Client: This histidine kinase from Chryseobacterium offers a helical surface where tyrosines and leucines lie among charged side chains. How does a binder cover the greasy parts while satisfying the polar ones?

Target: MDLTMKEDLQKAKDLIDNEQYELAIDVLNNLNELSSKDYSYKLLFLAYSYYKVEKYDLAIHIADILLQKNSNNEYASQLKYLAYCGLEDYDDALDEIINFLSNNKANLYKVTLEELLLDIKKGLINEENKTCKIKELAVQNNINL

Starting binder, a 76-residue minibinder: MSQIEFAKMIAEKAKEYMKENSSDEYDIYKLLKIIAKENEDEDGDLPSISLSQIVFDAVILLMLYDDDYFEFFFDN

Here is the predicted structure of the unmutated complex.
Amino acid sequence: MDLTMKEDLQKAKDLIDNEQYELAIDVLNNLNELSSKDYSYKLLFLAYSYYKVEKYDLAIHIADILLQKNSNNEYASQLKYLAYCGLEDYDDALDEIINFLSNNKANLYKVTLEELLLDIKKGLINEENKTCKIKELAVQNNINL
Amino acid sequence: MSQIEFAKMIAEKAKEYMKENSSDEYDIYKLLKIIAKENEDEDGDLPSISLSQIVFDAVILLMLYDDDYFEFFFDN
Repeated sequence: MDLTMKEDLQKAKDLIDNEQYELAIDVLNNLNELSSKDYSYKLLFLAYSYYKVEKYDLAIHIADILLQKNSNNEYASQLKYLAYCGLEDYDDALDEIINFLSNNKANLYKVTLEELLLDIKKGLINEENKTCKIKELAVQNNINL
Repeated sequence: MSQIEFAKMIAEKAKEYMKENSSDEYDIYKLLKIIAKENEDEDGDLPSISLSQIVFDAVILLMLYDDDYFEFFFDN
């Protein structure tokens, strides 16, 4: 990555920190010829910025690119989960966390698993197959039912 | 306080804790959760936003400031 592209990546980070997500999107979309690591940061920050401006379908699309690149990317999966919730596509949100945790350990997702267990206790989730799977995943990740 | 301002406070408090306890091993996500829970009742005006959203915002902010906490993310 040349010096100008590295400076522009930092510019995008500063814009996100200042909640200027639309400007960050413009800067990020103009970044080219990045290292594999910097490309992953570009995509994560781009997906996050789309999520913050409520362009949830775009956030999901970019998060999927990250997951195709590294299926262990919990941040990309968590972002998809949150974006599905923003769309009120709760079945797709549940499918995302279930699919990810079927092959990966929960770290960040422990917070979400705990919230889902409370929702299940309150009767707010009525998909019996999915609630059974959420409970199994919680136990596998050392979360008490 | 806005959602992102709350997340910034949580991220900053987590950084201060880790600096003061640099010899300890941390589950950063658990730390952020605990800090968020300890501060949500004191705000009175805290948005009705899931803890997952707040913790995720805080994680992103920590990546913006110092990606050393999350560098393993790219070594796989």

Consultant: We can compare sets of replacements with the parent sequence, the best design so far. All structures and changes in binding here are predicted, not measured.

Client: Is binding preserved in the F56A/M63I/Y65K/F74M variant?

Consultant: No, it's predicted to fall. In the binder's third helix, F56 fills a pocket formed by target Y48, Y75, Q78, L79, L82 and L108. Alanine keeps only a backbone hydrogen bond to Y75, probably leaving a cavity. K65 also loses the tyrosine's bond to target D17, so the blame may be shared.

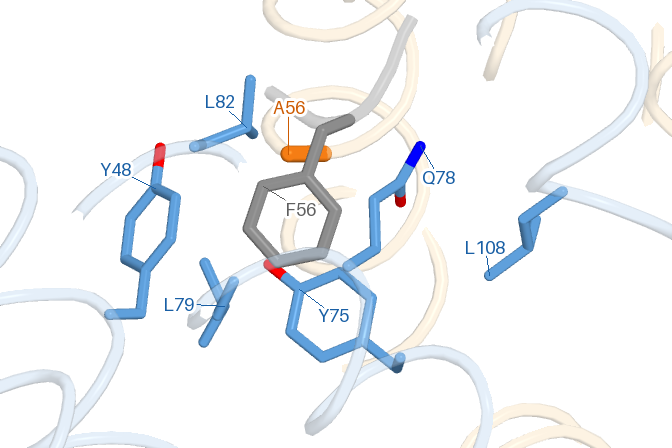
F56A beside target Y48, Y75 and L82, with the old side chain gray, the new one orange and target residues blue. Dashes in these pictures mark polar contacts in a single prediction; the text goes by what most predictions agree on, which may be fewer bonds.

Client: True or false: F56H/L64F/Y65F strengthens binding.

Consultant: False; predicted binding gets much weaker. Histidine still occupies the pocket and hydrogen-bonds to target Y75, while F64 keeps leucine's neighbors. F65 lacks the hydroxyl that bonded to target D17, and binder K8 loses its salt bridge there. These changes don't clearly explain so large a drop.

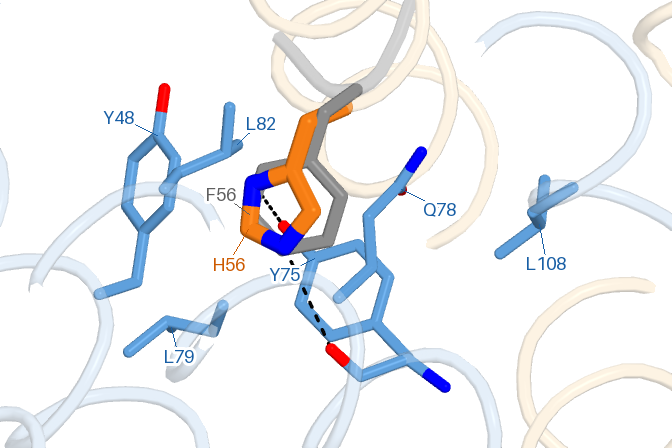
F56H among target Y48, Y75, Q78 and L79.

Client: How does E25G/S52T/I60M/M63I stack up against the parent sequence?

Consultant: Roughly level, by prediction. Threonine retains serine's hydrogen bonds to target T112 and E115. M60 extends to target F45 and Y75 while I63 gives up Y75, possibly an even trade. Loop position 25 makes no lasting contact either way.

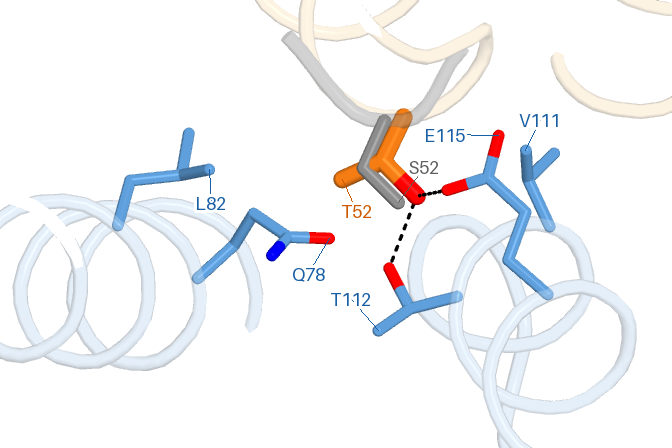
S52T near target T112 and E115.

Client: Does Q3D/Y29I/F56I/D57L make this a better binder?

Consultant: No, it's predicted to be far worse. The complex can't be placed reliably, so new contacts are unknown. The replacements remove the rings of Y29 and F56, both against target Y75, and the charge that pairs D57 with target K52. Any of these could matter.

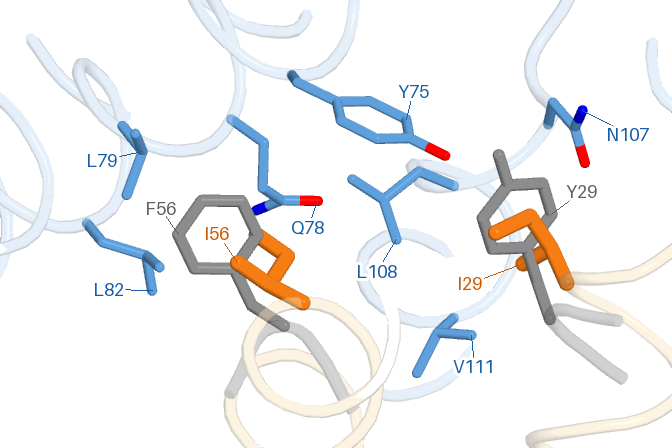
F56I and Y29I with target Y75, L79 and L108.

Client: Does binding survive Y29R/D57E/L64K/F73Y?

Consultant: No, it's sharply reduced in the model. R29, in the second helix, puts a positive charge beside target K110. K64 abandons leucine's seat against target K13, I16, D17 and F45. Repulsion and lost nonpolar contact are plausible causes, since E57 keeps the salt bridge and Y73 still meets target Y75.

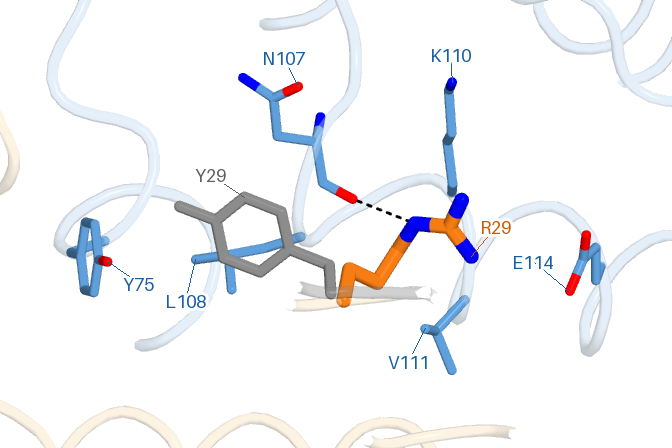
Y29R near target Y75, L108 and K110.

Client: True or false: S52T/F56A/I60M/M63I strengthens binding.

Consultant: False; computed binding weakens. T52 spreads toward target Q78, Y81 and L82, but A56 vacates the pocket. The other three replacements were tolerated together alongside E25G, which points to the missing ring.

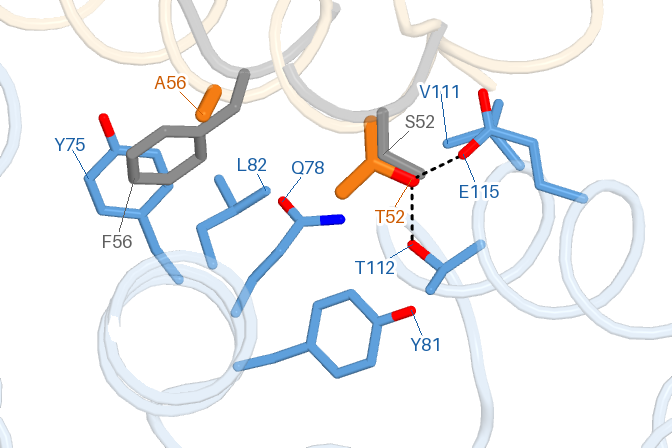
S52T and F56A with target Y75, Q78, L82 and T112.

Client: Where does S50T/M63Q/F70I/F72L stand against the parent sequence?

Consultant: Behind it, as modelled. Q63 gains a hydrogen bond to target Y41 but leaves L44 and Y75, perhaps a poor exchange for methionine's nonpolar cover. T50 and I70 remain marginal, while L72 reaches target Y41.

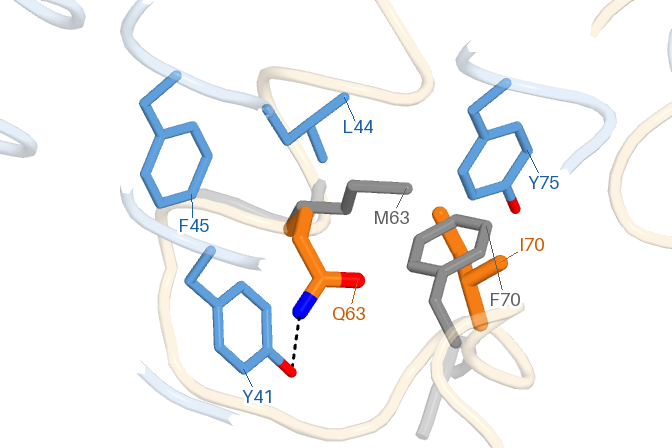
M63Q and F70I near target Y41, L44 and F45.

Client: Does I4Y/S52T/I60M/E71D make a better binder?

Consultant: Yes, it's predicted to, and it becomes the parent sequence. In the first helix, Y4 keeps contact with target E19 and adds a hydrogen bond to the backbone of target I16. Flexible M60 spans target L44, F45, Y48 and Y75. T52 preserves its hydrogen bonds, and D71 the salt bridge to target K37. No single replacement can claim the gain.

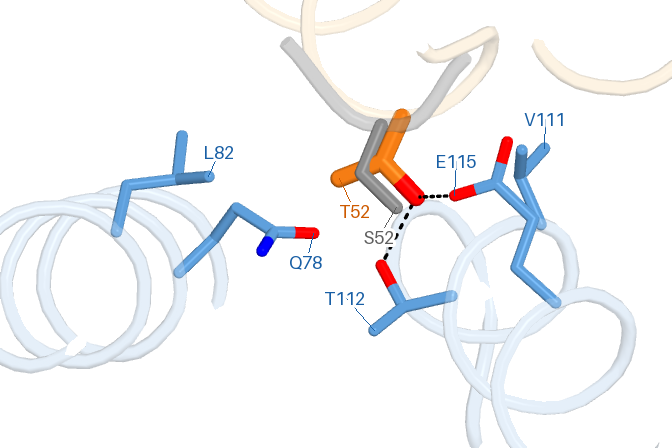
S52T beside target V111, T112 and E115.

Client: Is binding preserved with F56A/D67E/F74M?

Consultant: No, it's expected to drop. Alanine again empties the pocket, the likeliest cause. In the fourth helix, E67 holds the salt bridge to target K37 but loses the hydrogen bond to Y41. M74 stays against target L44 and L66.

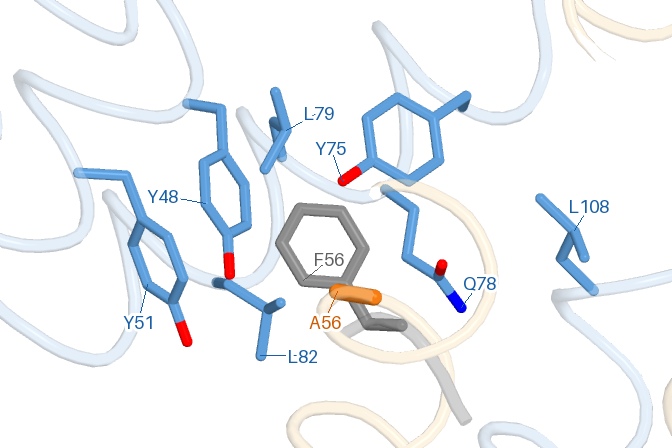
F56A amid target Y48, Y51, Y75 and L82.

Client: True or false: Y4F/K33E/D75P strengthens binding.

Consultant: True, predicted binding improves, and this is the new parent sequence. F4 trades its hydrogen bond for contact with target D17 and Y48. P75 keeps a backbone bond to target N70 and nestles against N70, N72 and N73. E33 turns a salt bridge with target E114 into a like-charge encounter, so added packing may outweigh that cost.

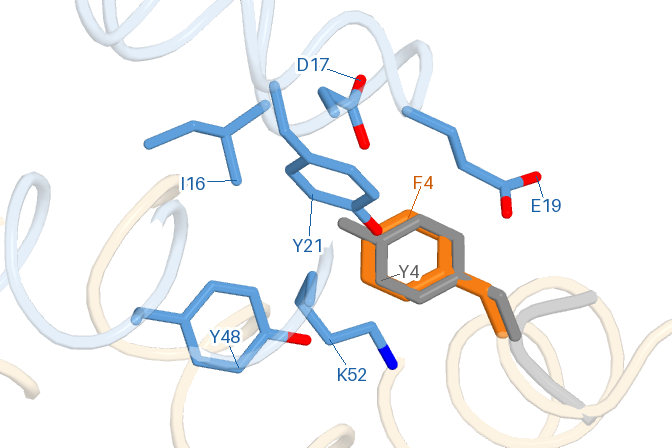
Y4F near target D17, E19 and Y48.

Client: How does L51V/F74M/N76Q compare with that parent sequence?

Consultant: About level in the predictions, so it isn't kept. V51 touches target V111 and retains the bond to E115, which uses the backbone and needs no particular side chain. M74 covers target L44, L66 and N73 as phenylalanine does. The terminal residue stays peripheral.

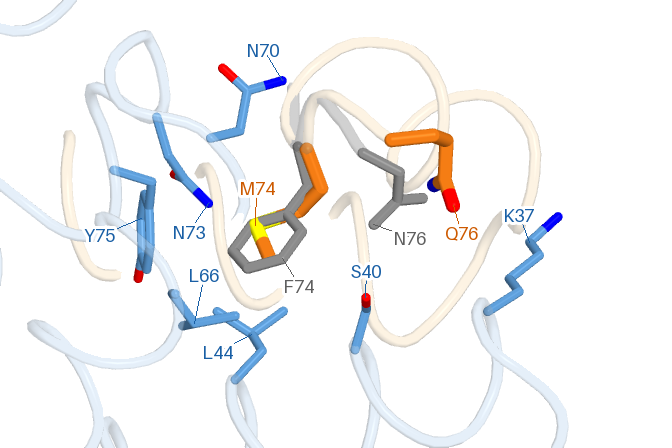
F74M and N76Q near target L44, L66, N70 and N73.

Client: Is L51F/D57E/Y65F/D67T a better binder?

Consultant: No, a worse one by prediction. F51 and E57 preserve the existing polar bonds. However, T67 cannot form a salt bridge with target K37, F65 cannot hydrogen-bond to target D17, and binder F4 leaves target Y48. The losses may add up.

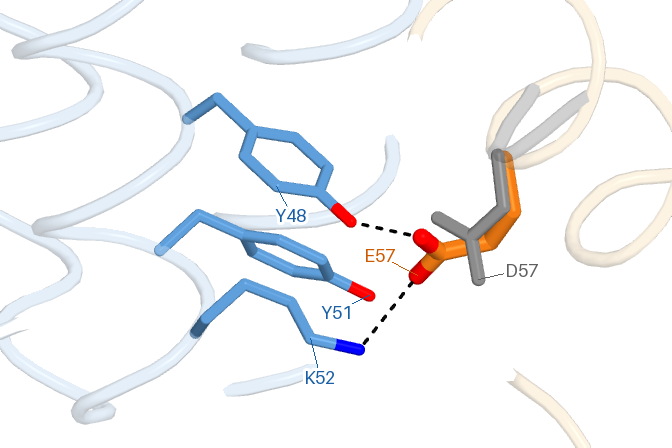
D57E beside target Y48, Y51 and K52.

Client: Is binding preserved in M60Q/L61I/D67N/F74T?

Consultant: Yes, essentially preserved in the model, and the parent sequence stays. Q60 loses target L44 but hydrogen-bonds to Y75. N67 exchanges its salt bridge for a hydrogen bond to target K13, still bonding to Y41. New polar bonds may offset T74's smaller footprint, while I61 makes no lasting contact.

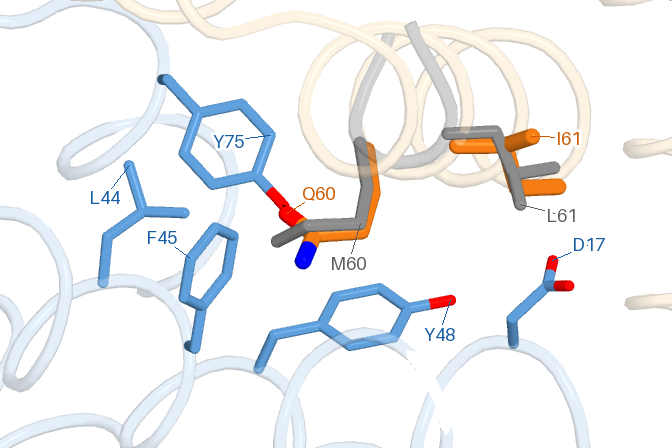
M60Q and L61I with target D17, F45, Y48 and Y75.

Client: True or false: S50N/L51K/F56L strengthens binding.

Consultant: False; modelled binding gets weaker. N50 loses serine's hydrogen bond to target E115, and K51 lies against E115 without a salt bridge. L56 retains most of the pocket but misses target Q78, so leucine may fill it less well than a flat ring.

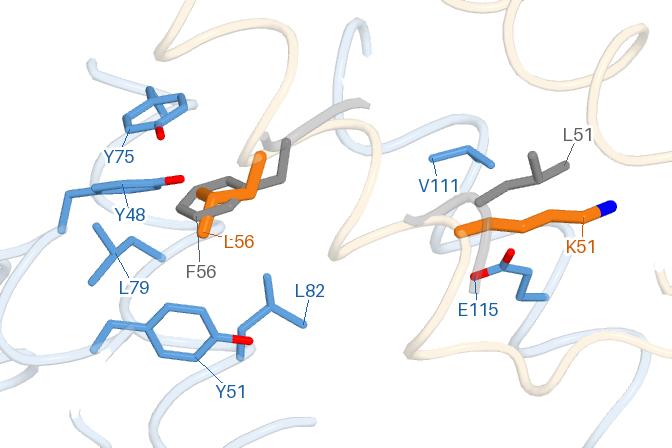
F56L and L51K with target Y48, Y75, L82 and E115.

Client: How does E33D/V55Y/M63R stack up?

Consultant: Far behind, according to the prediction. The shorter D33 loses target V111, which the bulky Y55 now touches. R63 leaves target Y75 and brings a charge against nonpolar L44, while binder D67 loses its salt bridge. That charge is a plausible liability, though it isn't tested alone.

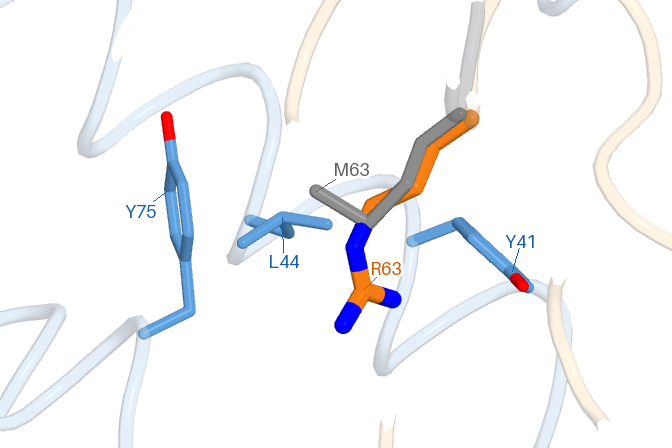
M63R near target Y41, L44 and Y75.

Client: Does Y65K/F74M/P75N make a better binder?

Consultant: No, predicted binding is no different, and nothing carries forward. K65 only grazes target D17, and N75 gives up proline's fit against the target's asparagine loop. M74 adds a backbone bond to target N70, and new salt bridges to target K13 and E114 may compensate. Neither Y65 nor P75 seems indispensable.

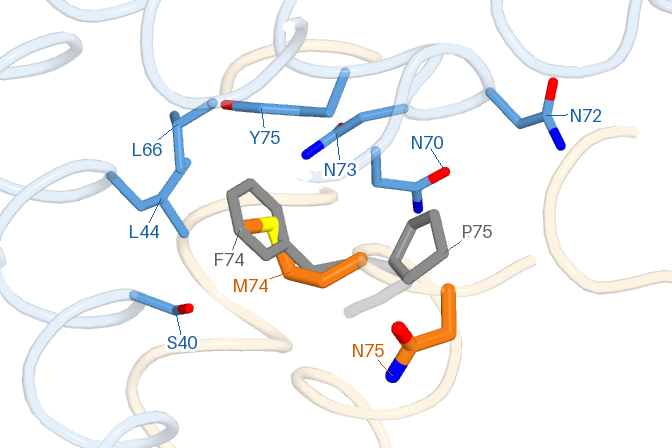
F74M and P75N near target L44, N70, N72 and N73.

Client: Does binding hold with L51V/F56H/F74M?

Consultant: Yes, it's predicted to be essentially preserved. V51 and M74 keep nonpolar contacts, while H56 occupies the pocket and hydrogen-bonds to target Y75 and Q78. A polar ring can apparently serve here, so the earlier drop with histidine may reflect L64F/Y65F or the different parent sequence.

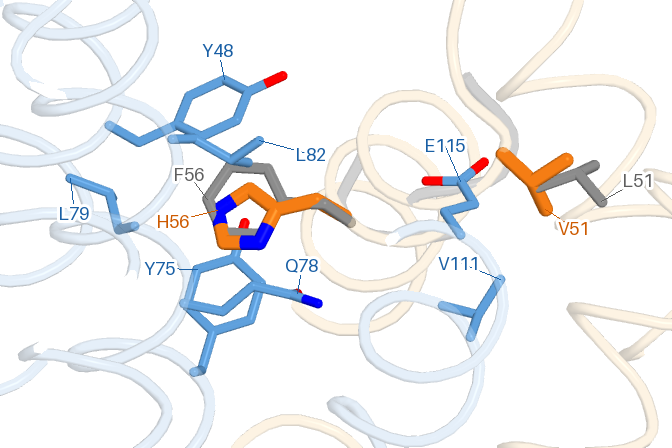
F56H and L51V with target Y75, Q78, V111 and E115.

Client: Which design comes out best overall?

Consultant: The one combining I4F/K33E/S52T/I60M/E71D/D75P, predicted to bind better than the start with a confidently modelled interface: MSQFEFAKMIAEKAKEYMKENSSDEYDIYKLLEIIAKENEDEDGDLPSISLTQIVFDAVMLLMLYDDDYFDFFFPN

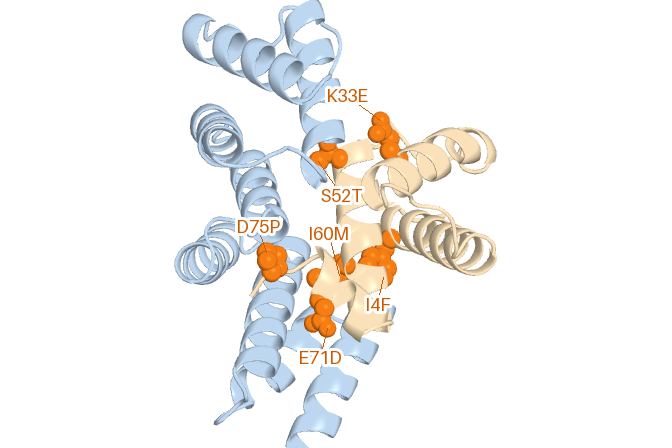
The final complex, with the target pale blue, the binder pale orange and side chains that differ from the start as orange spheres.

Client: So what does this target want from a binder?

Consultant: The predictions favor a third helix with a flat ring at 56, phenylalanine or possibly histidine, in the pocket around target Y75. They favor methionine or glutamine at 60, and nonpolar residues at 63 and 64 near target L44 and F45. Around this core, the best design has a small hydroxyl residue at 52 for target T112 and E115, an acid at 57 for target K52, and acids at 67 and 71 for target K37. F4 and P75 add packing at the edges, while positions 51 and 74 tolerate some variation.

The predictions disfavor alanine at 56. With less certainty, because the replacements came in groups, they also argue against aliphatic residues there, positive charges at 29, 63 or 64, and phenylalanine at 65.